Mutating an antibody Fv against an SCP2 domain-containing protein

Target, an SCP2 domain-containing protein from Alcaligenaceae: MIDMLWRETLMLKVNTDERLVWRGRHLSTSFLLQVDQAEYVIQISAGRIATVKKGPFPIADWVFALRASEAAWLEFLKPLPKPGFHDVMAMLKLKQLKMEGDLYPLMSHLLYFKDVLASVRRCEVAV

Starting Fv: VH: EVQLVESGGGLVKPGGSLRLSCAASGFTISDYDTHWVRQTPEKRLEWVATIDPQTGYTYFPDSVKGRFTISRDNAKNSLYLQMNSLRAEDTAVYYCARDNYDEDYFSSYGMDVWGQGTTVTVSS VL: DIVMTQTPLSLSVTPGQPASISCKSSQRLEYDMGPIDLNWYLQKPGQSPQLLIYYASKRYSGVPDRFSGSGSGTDFTLKISRVEAEDVGVYYCMQGDDIPLTFGGGTKVEIK

HC and LC mark the binder's heavy and light chains, each numbered sequentially; residues with neither label are the target's. The site is largely helical. Initially, Trp22 lies against CDR-H2 and CDR-L3, the loop residue His26 meets CDR-H1 and CDR-H3, and His109 to Leu111 meet CDR-L1. All structures and binding effects here are computed, not measured in a laboratory.

Q: HC Asp104 in CDR-H3 hydrogen-bonds through its backbone to target Tyr104. If the HC D104Y variant were made, would it lose grip?

A: No, its predicted grip stays about the same. The bond persists, probably because it needs no particular side chain. The starting Fv remains the working design, which changes only when a trial improves on it.

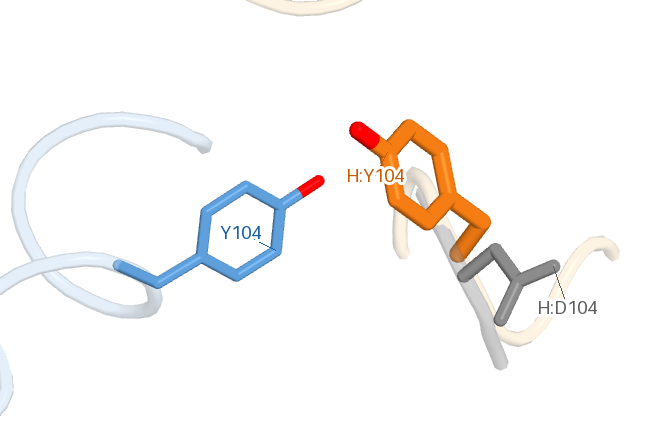
HC D104Y beside target Tyr104, with the old side chain gray, the new one orange and the target blue. Throughout, dashed lines are the polar contacts of just the one model drawn; the text counts only contacts that most of the models share.

Q: In CDR-L3, the LC Gly96 backbone hydrogen-bonds to Trp22, and LC Ile99 rests against Glu18 and Trp22. Would LC G96I with LC I99F be worth keeping?

A: No, predicted binding declines, and the Fv cannot be placed reliably on the target. Extra bulk may crowd Trp22, but either mutation could be responsible.

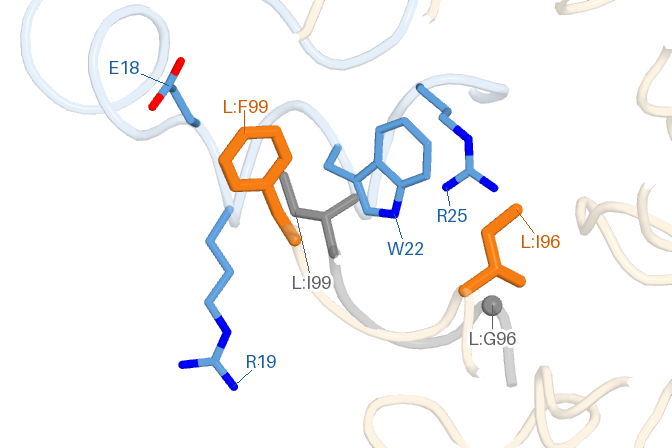
LC G96I and LC I99F with Glu18, Arg19, Trp22 and Arg25.

Q: Does LC G96S alone, replacing that same glycine beside Trp22, strengthen binding?

A: Yes, modelled binding strengthens, and LC Ser96 joins the working design. The backbone bond to Trp22 remains, so the contacts do not explain the gain. Serine may steady the loop while adding little bulk.

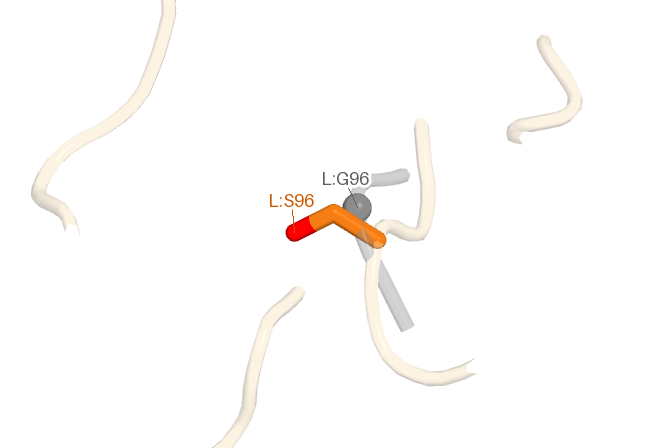
Close-up of LC G96S.

Q: LC Glu30 in CDR-L1 lies against Leu111. Is the LC E30F variant likely to gain or lose affinity?

A: It is predicted to lose affinity. The ring only grazes Leu111, and HC Asp104 loses its bond to target Tyr104, although LC Tyr31 picks up Arg23 and Tyr112. A bulky aromatic may fit this loop poorly.

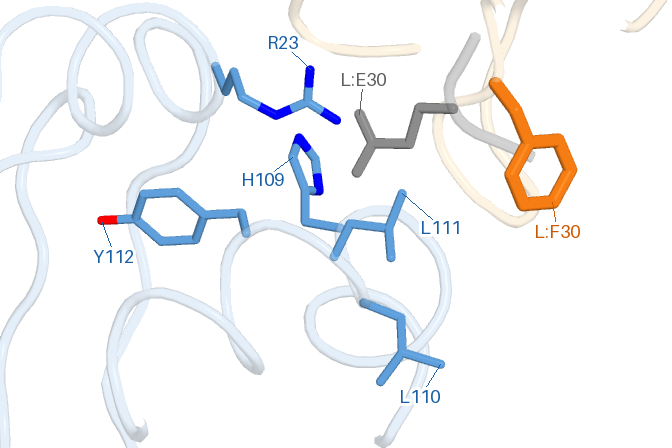
LC E30F with Arg23 and His109 to Tyr112.

Q: HC Phe106 in CDR-H3 contacts His26, Leu27, Tyr104 and His109, and its backbone hydrogen-bonds to His109. Does HC F106K damage binding?

A: It doesn't; predicted binding improves, and the mutation is kept. Lysine merely brushes His26, but HC Ser107 now packs there, HC Ser108 bonds to it through the backbone, and HC Tyr59 trades Glu18 for Val21. His26 loses its bond to HC Asp33 and its packing with HC Tyr101. Removing the ring may let CDR-H3 settle more favorably.

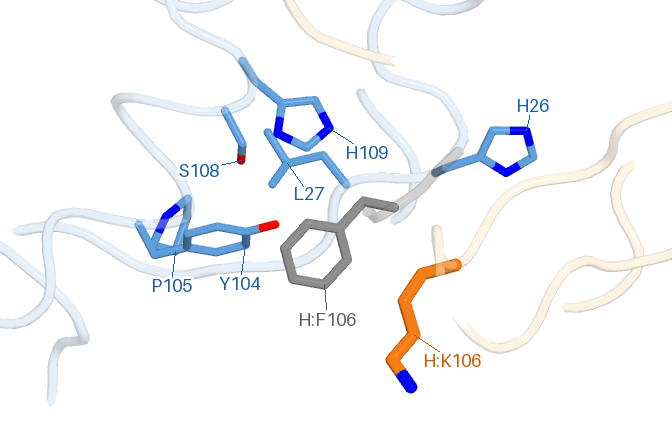
HC F106K with target His26, Leu27, Tyr104 and His109.

Q: HC Tyr59 in CDR-H2 rests on Val21 and Trp22. LC Tyr31 in CDR-L1 contacts Arg23, Leu111 and Tyr112, and hydrogen-bonds to Asp115 and the Leu111 backbone. Is HC Y59I with LC Y31V affinity-enhancing, affinity-reducing or affinity-neutral?

A: Strongly affinity-reducing in the prediction, with no dependable bound arrangement. Shorter, branched side chains probably cannot replace the broad face of a tyrosine at one or both positions.

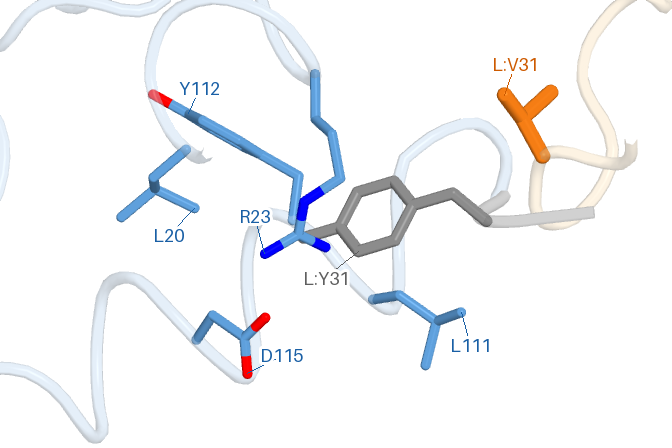
LC Y31V with Arg23, Leu111, Tyr112 and Asp115.

Q: HC Lys106 just brushes His26. If the HC K106R variant were made, would it lose grip?

A: No, its computed grip is about the same, and lysine stays. Arginine also only skims His26, suggesting that either long, positive side chain is tolerated.

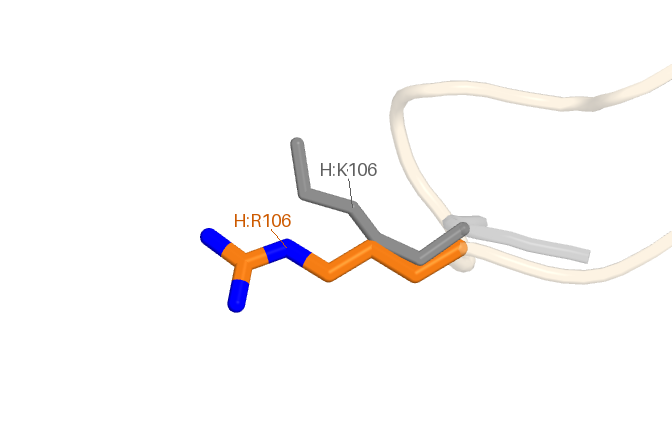
Close-up of HC K106R.

Q: HC Asp52 in CDR-H2 makes faint contact with Arg25 and Ala46. Would HC D52V be worth keeping?

A: Not especially; predicted binding barely changes. Valine leans on Arg25 and the Fv shifts. His26 regains contacts with HC Asp33 and HC Tyr101 but loses those with HC Ser107 and HC Ser108, so gains and losses may cancel.

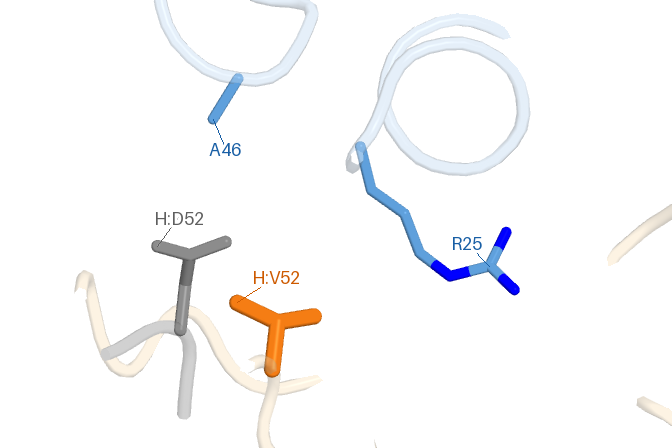
HC D52V with Arg25 and Ala46.

Q: LC Tyr31 engages Arg23, Leu111, Tyr112 and Asp115. Does LC Y31D strengthen binding?

A: No, modelled binding stays about the same, and tyrosine is retained. Aspartate finds no lasting contact, but LC Glu30 meets Leu111 and LC Met33 meets Met107, perhaps compensating. This tolerance casts suspicion on HC Y59I in the earlier pair, although valine at LC 31 need not behave like aspartate.

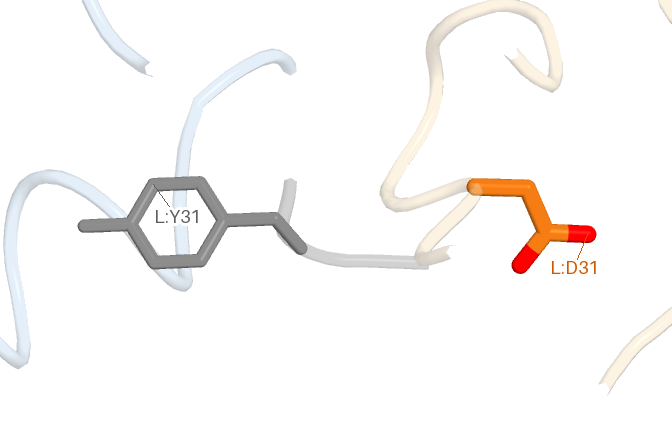
LC Y31D, with the previous binder overlaid on the new pose.

Q: The HC Ser108 backbone in CDR-H3 hydrogen-bonds to His26. Is the HC S108I variant likely to gain or lose affinity?

A: It is expected to lose affinity. Isoleucine presses against His26 without the hydrogen bond. A small polar residue probably suits the bonding geometry better than a branched hydrophobic one.

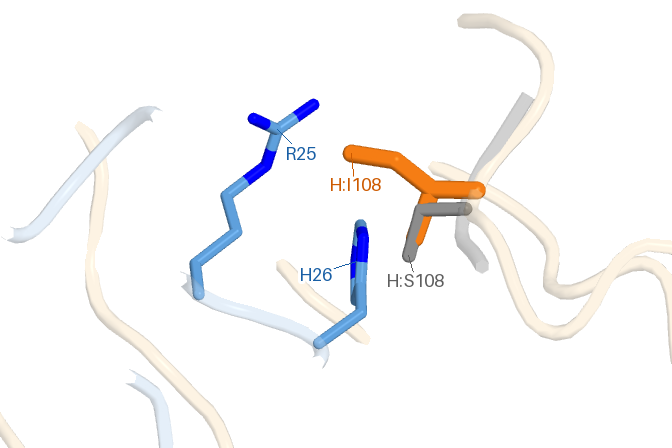
HC S108I with Arg25 and His26.

Q: In CDR-H3, HC Glu103 has no consistent target contact, while HC Ser107 touches His26. Does HC E103P with HC S107R damage binding?

A: It doesn't; predicted binding is stable, and neither is carried forward from this trial. Proline stays clear of the target and arginine keeps the His26 contact, which may be why little changes.

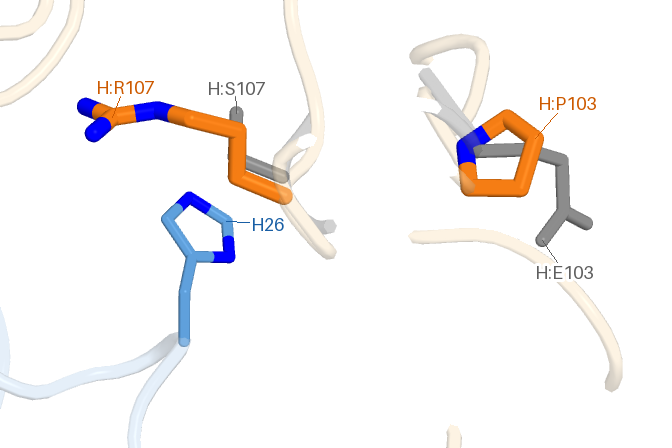
HC E103P and HC S107R with His26.

Q: HC Thr55 in CDR-H2 grazes Ser45 and Ala46, and HC Ser107 touches His26. Is HC T55Q with HC S107R affinity-enhancing, affinity-reducing or affinity-neutral?

A: Affinity-enhancing, as modelled, and both enter the working design. Glutamine scarcely reaches Ser45 and arginine lies against His26, so the contacts offer no clear explanation. The previous trial hints that glutamine matters, but neither mutation is tested alone.

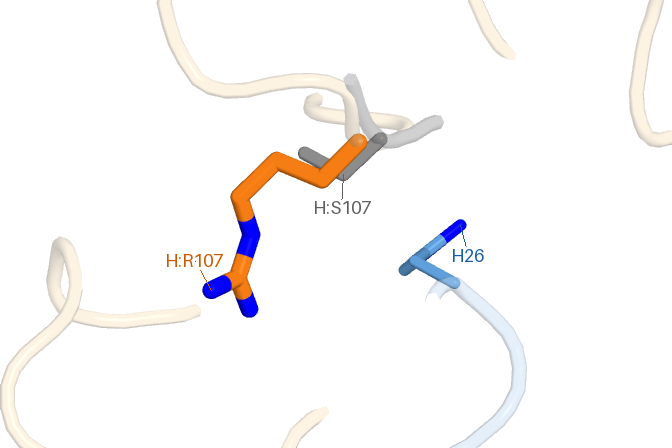
HC S107R with His26.

Q: HC Tyr59 rests on Val21 and Trp22, and the LC Ser96 backbone bonds to Trp22. Would a variant with HC Y59L and LC S96N lose grip?

A: Yes, its predicted grip loosens greatly. Leucine touches Glu18 and Trp22 and asparagine keeps the backbone bond, but HC Thr50 leaves Trp22 and the salt bridge from HC Asp33 to Arg25 breaks. Together the mutations may distort the fit around the tryptophan.

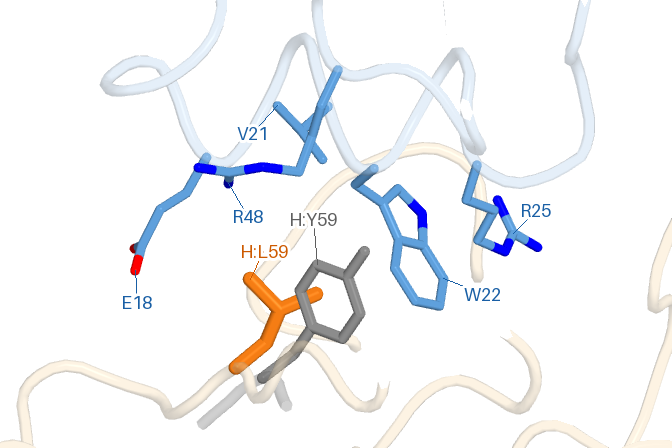
HC Y59L with Glu18, Val21, Trp22 and Arg25.

Q: LC Glu30 lightly touches Leu111. LC Asp32, also in CDR-L1, contacts His109 and Leu111 and hydrogen-bonds to the backbone of Leu110, Leu111 and Tyr112. Would LC E30D with LC D32N be worth keeping?

A: Yes, predicted binding improves, and both are kept. LC Asp30 has no stable contact, while LC Asn32 lies against target Ser108 and His109 and still bonds to the Leu110 and Leu111 backbone. LC Met33 gains packing with target Tyr104 and a backbone-to-backbone bond with Met107, as LC Tyr31 releases Arg23, Tyr112 and Asp115. The benefit may come from reseating CDR-L1, and cannot be assigned to either mutation.

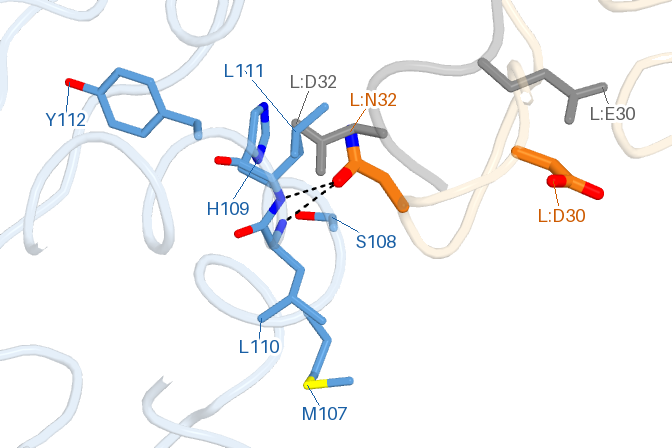
LC E30D and LC D32N with target Met107 to Tyr112.

Q: HC Tyr59 now rests on Trp22. LC Ile99 contacts Glu18, Arg19 and Trp22, with a backbone bond to Arg19. Does HC Y59V with LC I99V strengthen binding?

A: No, computed binding gets weaker. Both valines reach Trp22, and LC Val99 also touches Arg19, but Trp22 loses its bond to LC Ser96 and its packing with LC Leu101. The smaller side chains probably enclose it less well, and a new salt bridge from HC Asp62 to Arg19 appears not to compensate.

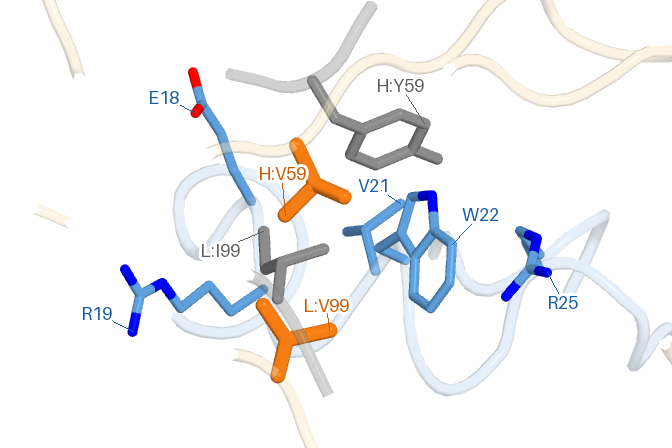
HC Y59V and LC I99V with Glu18, Arg19, Val21 and Trp22.

The best design carries HC T55Q, HC F106K, HC S107R, LC E30D, LC D32N and LC G96S. It is predicted to bind far better than the start, with a confidently modelled interface.

Final Fv: VH: EVQLVESGGGLVKPGGSLRLSCAASGFTISDYDTHWVRQTPEKRLEWVATIDPQQGYTYFPDSVKGRFTISRDNAKNSLYLQMNSLRAEDTAVYYCARDNYDEDYKRSYGMDVWGQGTTVTVSS VL: DIVMTQTPLSLSVTPGQPASISCKSSQRLDYNMGPIDLNWYLQKPGQSPQLLIYYASKRYSGVPDRFSGSGSGTDFTLKISRVEAEDVGVYYCMQSDDIPLTFGGGTKVEIK

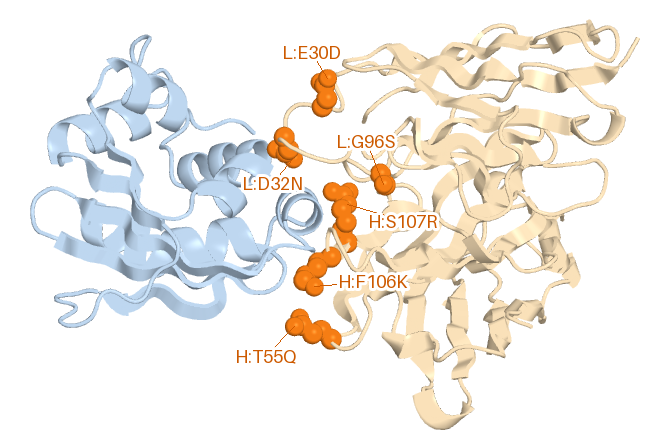
The final complex, with the target pale blue, the binder pale orange and side chains that differ from the start as orange spheres.

The predictions favor a snug enclosure of Trp22 by HC Thr50, HC Tyr59, LC Ser96, LC Ile99 and LC Leu101. They support an aromatic at HC 59, isoleucine at LC 99 and a small serine at LC 96. Replacing the first two or enlarging the serine fares worse, though always in paired mutations. Nearby, HC Asp33, HC Lys65 and LC Asp98 complement the charges of Arg25, Glu18 and Arg23, respectively.

Near His26, the predictions favor serine over isoleucine at HC 108 and a long positive side chain over phenylalanine at HC 106, along with HC Arg107 paired with HC Gln55. Along Met107 to Leu111, they favor polar LC Asn32 bonding to the target backbone, accompanied by LC Asp30 and LC Met33. A bulky ring at LC 30 is best avoided.